Engineer: The target is a redoxin from Bacteroidota.

Target sequence: MIKNVRSIFILLLATSVFSVSYRGKDSHIEGISIGDIAPSFTLQENGQEVNLKELQGKMVLLSFWAGYDATSRLRNATVCHAVRNRANRIKIVSVSFDDYQSVFEEIIKTDRISSEENCYVDRFDRTSELYKAYQLERGFRNYLLNERGEIMAKDVTPAQLQAYLN

Starting minibinder: GKMYTVTVTFDSKEIAEKFAKYVERNKEAKEEAEEEGIDLKPIPQPLPLLLAQRLAAGGARVLSVEGNKVKLLADEEDKKILKKYFKVEE

Predicted starting complex, target first:
């Protein structure tokens, strides 16, 4: 009697897990949680627009930072440098929320970010749709996206990023 | 060097909280950069963010944040600079 009940329960759990997994894969839910499709946006590079969706097919590290937040600035620099020779596997999307263009330009020069072949770098206002979509008023952070634009991890270090690429 | 307890008054609670946050974030970044052997060069910043960068480099410590006031432990030079730009009580 008890063995039959446990078998039925296990079977029902297996079917529920399978159904949830299938539904999750077919969902096009944008959001900032693990498993969500990262909210899309368009950035400027060399005078041309590049939409985040155009980078699908490779992993993307999406890094939000500002020079006035030294921790996020340091993390942006270190993750960009950790993968500079991995353009075949990963792209970097680096977005500053510094209030002044001249400060932004000085930082990307000083930290040697804008010269990276796998780096897309831009500056947005804190009033932008992007700032709101990623809830950046709560703090700057980074996101690692898989080849389908789904969030795999948040707040990755250079070492964790290297581990994902091996 | 000798450290002083000072209270700095800002224009708003939001500015005080932001200042205190970025003093600590600058200190965290300095420690991480030293551990990794990275020279994180100073960058130009408007006030008061420039002072948050300076205070962190000088070893200042945020003791408390109450309303629009930040209580700090700071050395003599940082105290002098704070007095130049803000209302400071000892």
């Amino acid at each position: 009697m008890i063995k039959n009940v446990r078998s039925i329960f296990i079977l029902l759990l297996a079917t529920s897990v399978f159904s949830v997994s299938y539904r999750g894969k077919d969902s096009h839910i944008e959001g900032i949680s693990i498993g969500d499709i990262a909210p899309s946006f368009t950035l400027q590079e060399n005078g041309q627009e590049v939409n985040l969706k155009e980078l699908q097919g490779k992993m993307v590290l999406l890094s939000f930072w500002a020079g006035y937040d030294a921790t996020s600035r340091l993390r942006n620099a270190t993750v960009c440098h950790a993968v500079r020779n991995r353009a075949n596997r990963i792209k970097i999307v680096s977005v500053s929320f510094d209030d002044y263009q001249s400060v932004f330009e000085e930082i990307i020069k000083t930290d040697r970010i804008s010269s990276e072949e796998n780096c897309y770098v831009d500056r947005f206002d804190r009033t932008s749709e992007l700032y709101k979509a990623y809830q950046l008023e709560r703090g700057f952070r980074n996101y690692l996206l898989n080849e389908r634009g789904e969030i795999m991890a948040k707040d990755v270090t250079p070492a964790q990023l290297q581990a994902y690429l091996n | 060097g000798k450290m002083y307890t000072v209270t700095v008054t800002f224009d708003s609670k939001e500015i005080a909280e932001k200042f205190a946050k970025y003093v600590e974030r600058n200190k965290e970044a300095k420690e991480e950069a030293e551990e990794e052997g990275i020279d994180l060069k100073p960058i130009p910043q408007p006030l008061p963010l420039l002072l948050a960068q300076r205070l962190a480099a000088g070893g200042a410590r945020v003791l408390s944040v109450e309303g629009n006031k930040v209580k700090l432990l700071a050395d003599e030079e940082d105290k002098k600079i704070l007095k130049k730009y803000f209302k400071v009580e000892e």

Analyst: Every structure and binding outcome here is computed, not measured.

Engineer: The first candidate makes Tyr22Ile and Phe86Leu in the binder. Tyr22, in helix 1, packs on the target's Tyr68 and Asp69; Phe86 has no steady contact. Does it outperform the starting design?

Analyst: No, it is predicted to underperform badly, with no reliable pose. Isoleucine may not replace the ring's broad surface, though either mutation could be responsible.

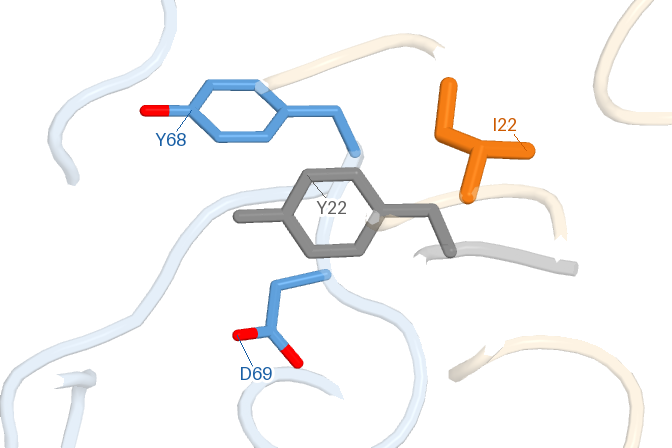
Tyr22Ile beside Tyr68 and Asp69, with the old side chain gray, the new one orange and target residues blue. Throughout, dashed lines are the polar contacts of just the one model drawn; the text counts only contacts that most of the models share.

Engineer: The start remains the current lead. Is binding diminished by Tyr22Trp with Ile38Met? The binder's loop residue Ile38 touches target Leu74.

Analyst: Yes, predicted binding is diminished. Trp22 only grazes Tyr68, and Met38 rests on target Ala77 instead. Both seem to fit less well than the originals.

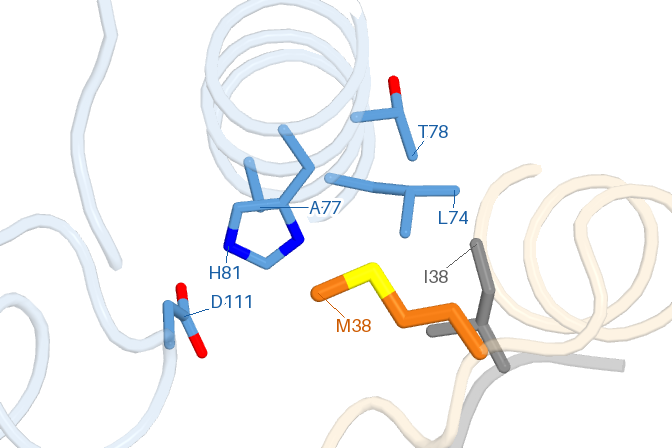
Ile38Met near target Leu74, Ala77 and Thr78.

Engineer: Do Asn26Gln, Pro42Leu and Leu49Val improve or spoil binding? Asn26 touches target Ala70, Pro42 nothing steadily, and Leu49, in helix 2, target Tyr68.

Analyst: They are expected to spoil it severely. No dependable pose emerges, so contacts cannot identify the cause.

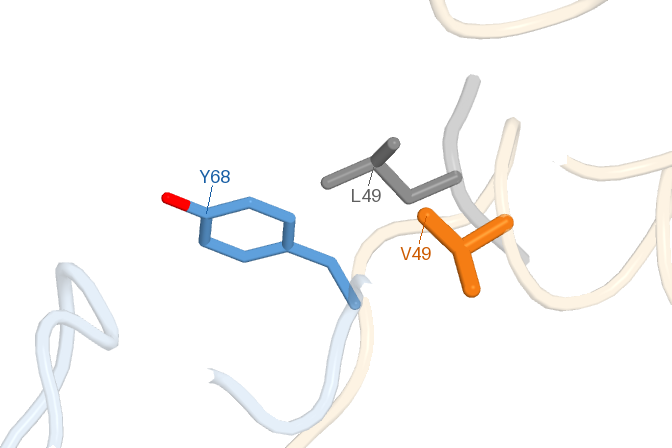
Leu49Val by target Tyr68, overlaid on the earlier pose.

Engineer: Take Asn26Ile with Glu28Ser, where Glu28 grazes target Thr71. True or false: this binds less tightly than the current lead.

Analyst: True, far less tightly in the prediction, and without a settled pose. A branched hydrophobe may fit poorly where asparagine meets Ala70, but Ser28 could also contribute.

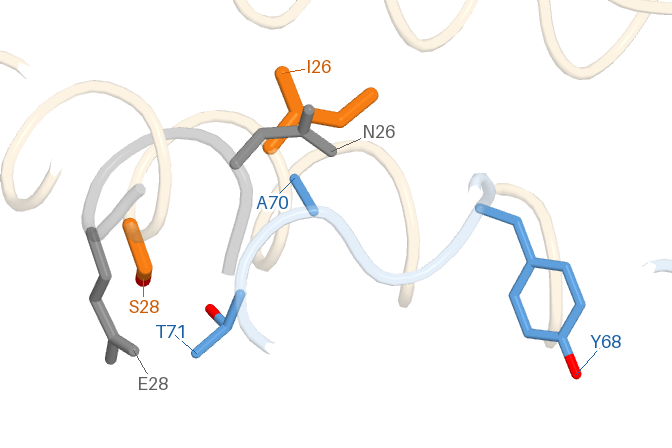
Asn26Ile and Glu28Ser near target Tyr68, Ala70 and Thr71.

Engineer: What's the verdict on Ala29Met with Gln45Asn? Ala29 sits against target Ala70, and Gln45, in the loop, against target Tyr68.

Analyst: Unfavorable: much weaker predicted binding, with no trustworthy placement. Two alanines meeting suggests a tight spot that methionine could crowd.

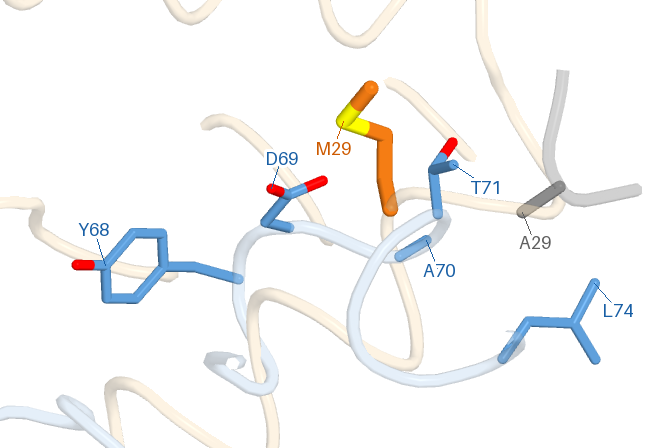
Ala29Met near target Ala70, Thr71 and Leu74, overlaid on the earlier pose.

Engineer: Does Ala29Val with Leu40Phe and Pro46Ala outperform the current lead? In the loop, Leu40 touches target Arg73 and Leu74, and Pro46 target Tyr100.

Analyst: No, it is predicted to fall far behind, and its pose is uncertain. Added bulk or a more flexible loop could each be the reason.

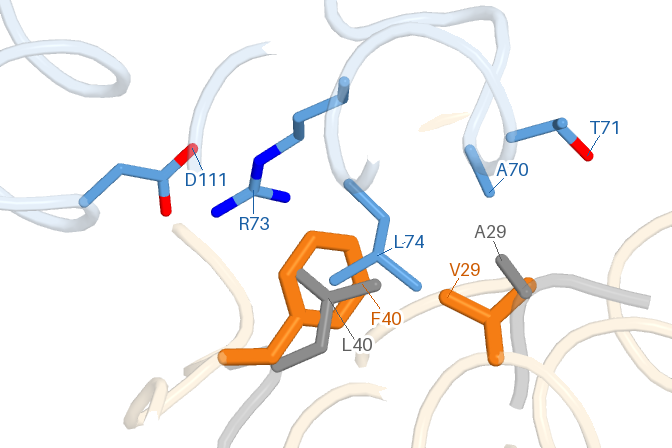
Leu40Phe and Ala29Val near target Ala70, Arg73 and Leu74.

Engineer: Is binding diminished by Lys41His with Ile43Phe? Lys41 has a backbone hydrogen bond with target Arg73 and touches Thr110; Ile43 meets the target's Gly67, Arg73 and Ile107.

Analyst: Yes, modelled binding drops. His41 merely brushes Arg73, while Phe43 packs on target Val103, Glu106 and Ile107. New hydrogen bonds form elsewhere, but apparently cannot offset the loop's looser hold on Arg73.

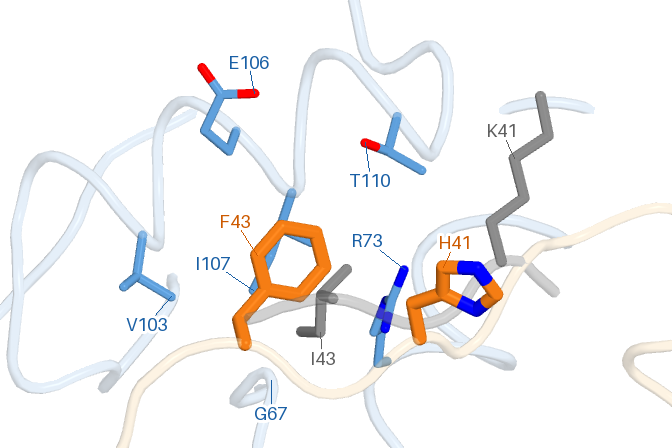
Ile43Phe and Lys41His near target Arg73, Val103, Glu106 and Ile107.

Engineer: Do Arg25Tyr, Ala29Phe and Pro44Ala help or harm? Arg25 forms a salt bridge with target Asp69 and a backbone hydrogen bond with Thr71. Pro44 touches target Glu106.

Analyst: They are predicted to do great harm, leaving no convincing pose. Tyrosine cannot keep the salt bridge, and Phe29 may crowd Ala70, but their effects are inseparable here.

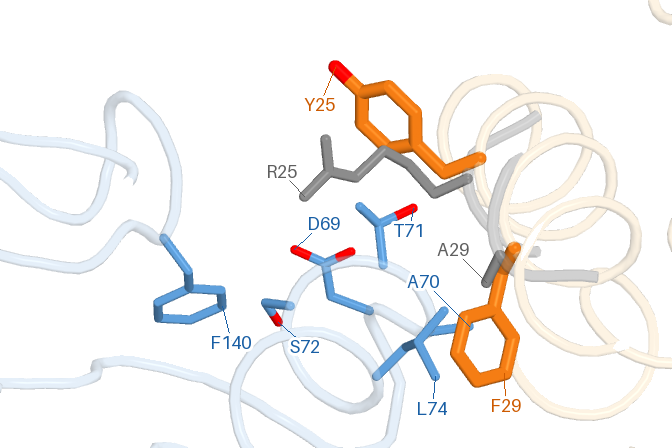
Arg25Tyr and Ala29Phe near target Asp69, Ala70 and Thr71, overlaid on the earlier pose.

Engineer: Consider Val6Ile with Glu32Gln. Val6, in strand 1, has no steady contact; Glu32 touches target Leu74 and forms a salt bridge with Arg75. True or false: binding loosens.

Analyst: False; predicted binding tightens, and this becomes the current lead. Gln32 keeps Leu74 without the salt bridge. A neutral residue may suit that hydrophobic neighbor, though Ile6, still without a target contact, could help through the fold.

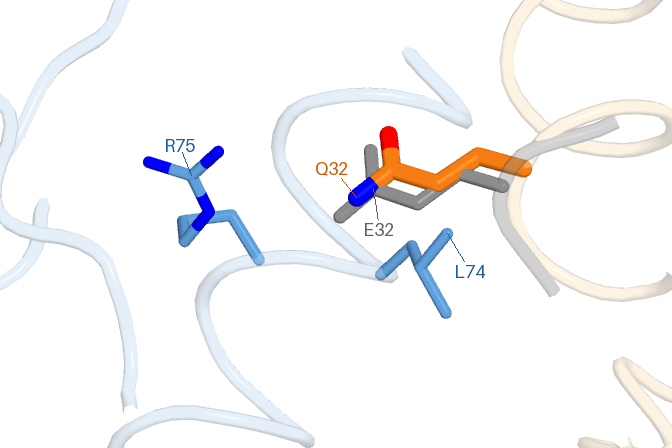
Glu32Gln beside target Leu74 and Arg75.

Engineer: What's the verdict on Lys21Phe, Lys27Leu and Leu49Val? Neither helix 1 lysine has a steady contact, and Leu49 touches target Tyr68.

Analyst: Favorable: stronger predicted binding, so all three join the current lead. Phe21 packs on target Asp69, Val49 keeps Tyr68, and Leu27 makes no steady contact. The ring's added surface may help. Leu49Val is evidently tolerable here, casting suspicion on its earlier companions, Asn26Gln and Pro42Leu.

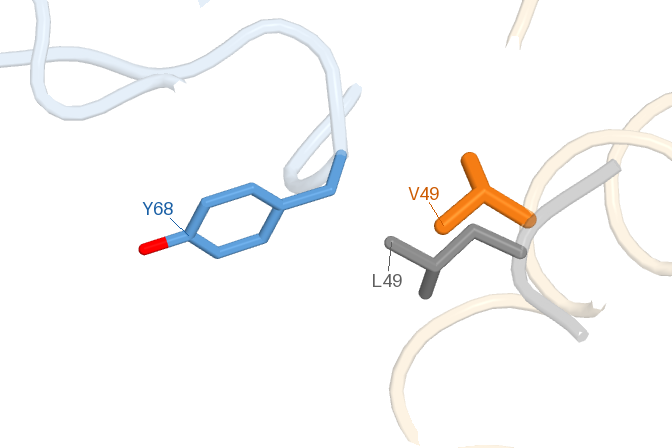
Leu49Val beside target Tyr68.

Engineer: Does Asn26Leu with Glu28Pro and Ala33Glu outperform that? Asn26 touches target Ala70, Glu28 now hydrogen-bonds to target Thr71, and Ala33 touches target Leu74.

Analyst: No, it underperforms heavily in the prediction, with no secure pose. Proline could disrupt helix 1, and glutamate would put charge against a leucine.

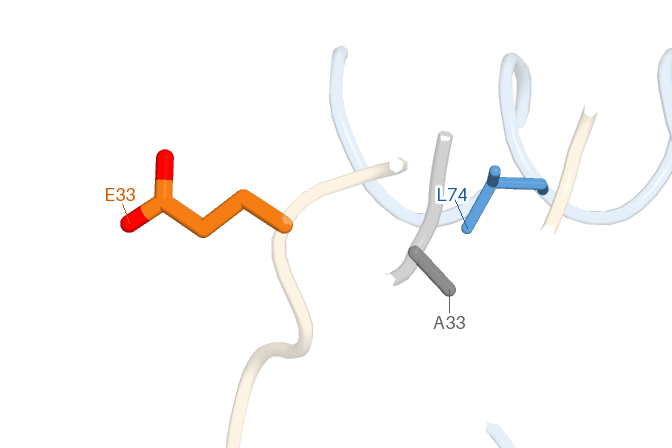
Ala33Glu by target Leu74, overlaid on the earlier pose.

Engineer: Is binding diminished by Gln32Ile with Ile43Val? Gln32 now only skims target Thr71 and Leu74; Ile43 touches target Arg73, Glu106, Ile107 and Thr110.

Analyst: No, predicted binding is enhanced, making this the current lead. Ile32 packs on Leu74 and Arg75, while the smaller Val43 keeps the same partners. The binder's Ile38 and Pro44 pick up target Thr78 and Glu106, although Glu28 loses its hydrogen bond. Better hydrophobic packing at 32 is plausible, but either mutation may contribute.

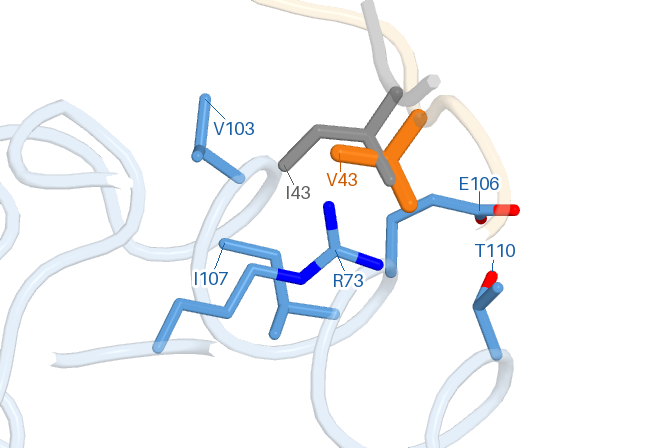
Ile43Val among target Arg73, Glu106, Ile107 and Thr110.

Engineer: Do Glu28Asp and Leu40Phe improve or spoil things? Glu28 rests on target Thr71, and Leu40 on target Arg73 and Leu74.

Analyst: They are expected to spoil binding badly. The shorter Asp28 hardly reaches Thr71. Phe40 keeps its partners, but binder Ile38 loses Leu74, perhaps displaced by the ring.

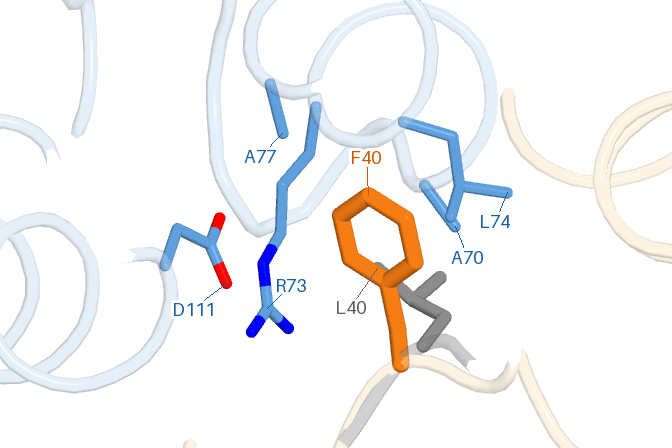
Leu40Phe near target Ala70, Arg73 and Leu74.

Engineer: Now Asn26Gln with Ala29Arg. Both positions touch target Ala70, and Ala29 has a backbone hydrogen bond with Thr71. True or false: binding weakens.

Analyst: True, predicted binding weakens greatly, and no clear pose remains. Both side chains grow where there is probably little room.

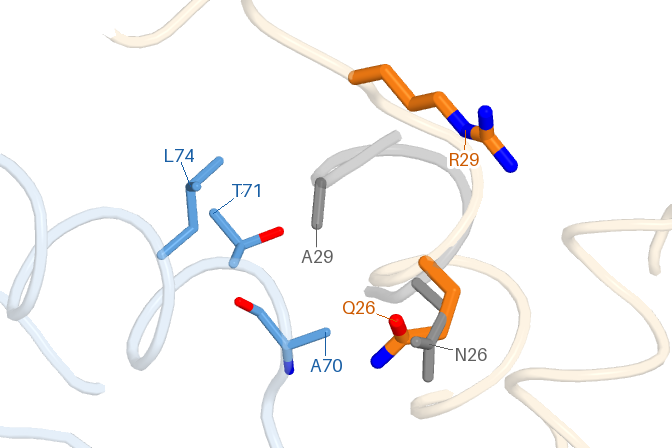
Ala29Arg and Asn26Gln near target Ala70, Thr71 and Leu74, overlaid on the earlier pose.

Engineer: And the verdict on Asn26Phe with Ala29Leu, at those same positions against Ala70?

Analyst: Unfavorable: far weaker computed binding. Leu29 touches Ala70, but Phe26 finds no steady partner. The binder shifts, and its Phe21 and Arg25 lose their packing on target Asp69, which again suggests crowding.

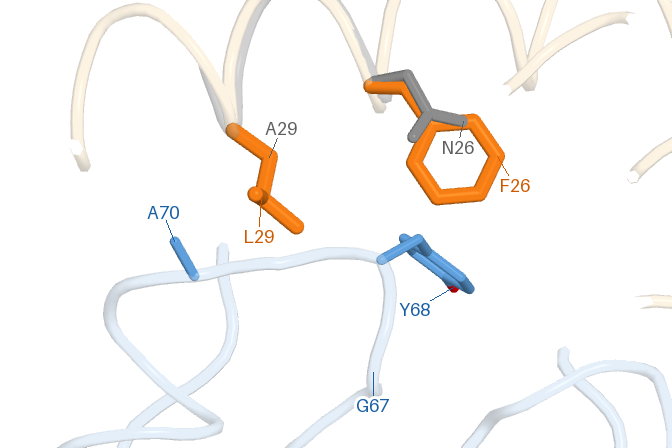
Ala29Leu and Asn26Phe near target Gly67, Tyr68 and Ala70, with the old binder overlaid on the new pose.

Engineer: Does Phe21Lys with Ile32Glu and Pro46Phe outperform the current lead? They replace residues touching the target's Asp69, Leu74 and Arg75, and Tyr100, respectively.

Analyst: No, it is predicted to trail far behind. Lys21 has no steady contact, and Phe46 leaves Tyr100 and just grazes target Tyr68. Glu32 regains its salt bridge with Arg75, which seemingly cannot make up for the lost packing.

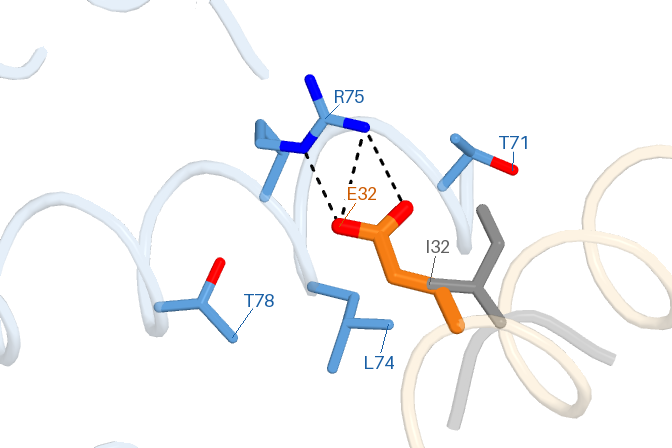
Ile32Glu near target Leu74 and Arg75.

Engineer: Is binding diminished by Glu36Leu with Ile81Leu? Glu36 forms a salt bridge with target Arg75; Ile81, in helix 3, has no steady contact.

Analyst: No, predicted binding is about equal, so the current lead stays. Leu36 only brushes target Thr78, and Leu81 has no steady partner. That salt bridge appears dispensable.

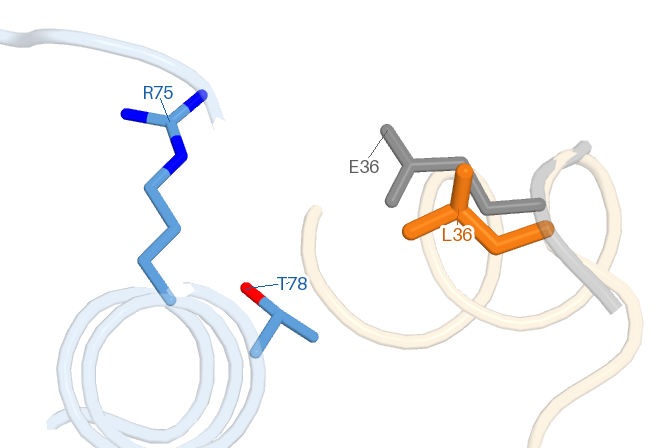
Glu36Leu near target Arg75 and Thr78.

Engineer: Do Ala29Trp and Leu40Phe help or harm? Ala29 meets target Ala70 and Thr71, and Leu40 target Arg73 and Leu74.

Analyst: They are predicted to harm binding greatly. Both rings touch Ala70, and Phe40 keeps Arg73 and Leu74, but binder Arg25 and Glu28 lose their packing on Thr71. The bulk may lever helix 1 away.

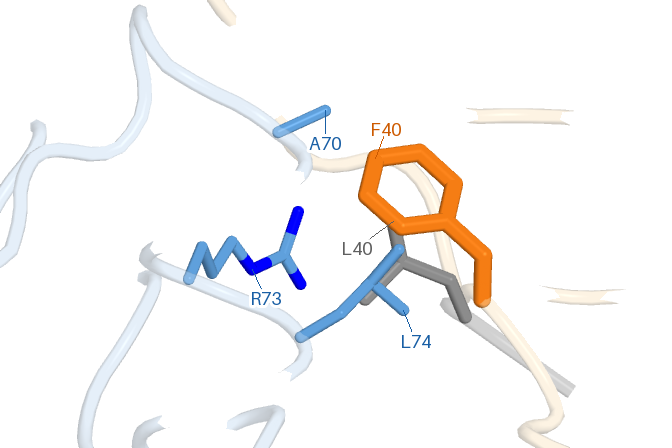
Leu40Phe near target Ala70, Arg73 and Leu74.

Engineer: Which design is best overall?

Analyst: The current lead, carrying Val6Ile, Lys21Phe, Lys27Leu, Glu32Ile, Ile43Val and Leu49Val. It is predicted to bind far better than the start, with a confidently modelled interface.

Final sequence: GKMYTITVTFDSKEIAEKFAFYVERNLEAKEIAEEEGIDLKPVPQPLPVLLAQRLAAGGARVLSVEGNKVKLLADEEDKKILKKYFKVEE

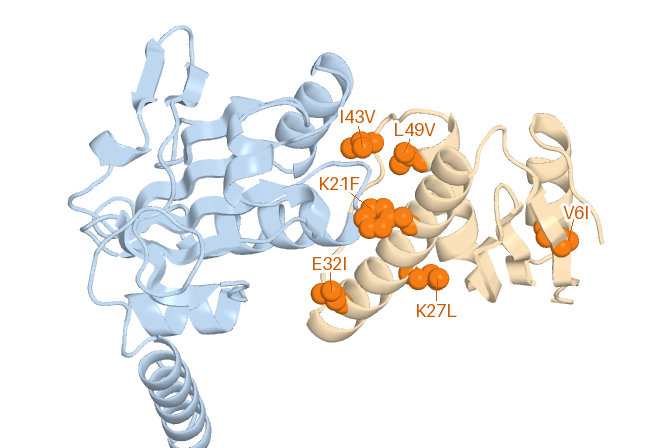
The final complex, with the target pale blue, the binder pale orange and side chains that differ from the start as orange spheres.

Engineer: What does this target want from a binder?

Analyst: The predictions favor a close fit along the target's Tyr68 to Arg75. In binder helix 1, that means aromatic Phe21 and Tyr22 against Asp69 and Tyr68, Arg25 pairing with Asp69, Glu28 reaching Thr71, and compact Asn26 and Ala29 against Ala70. Target Leu74 suits aliphatic partners, namely binder Ile32, Ile38 and Leu40, while salt bridges to Arg75 appear optional.

Further along the binder, they favor Lys41's backbone bond with target Arg73, a modest branched residue at 43 beside Ile107, Pro46 on Tyr100, and Val49 on Tyr68.

They disfavor larger residues at binder positions 26 and 29, and phenylalanine at 40, 43 or 46. Every mutation came with others, so these preferences are inferences, best supported at 26, 29 and 40, where the setbacks recur.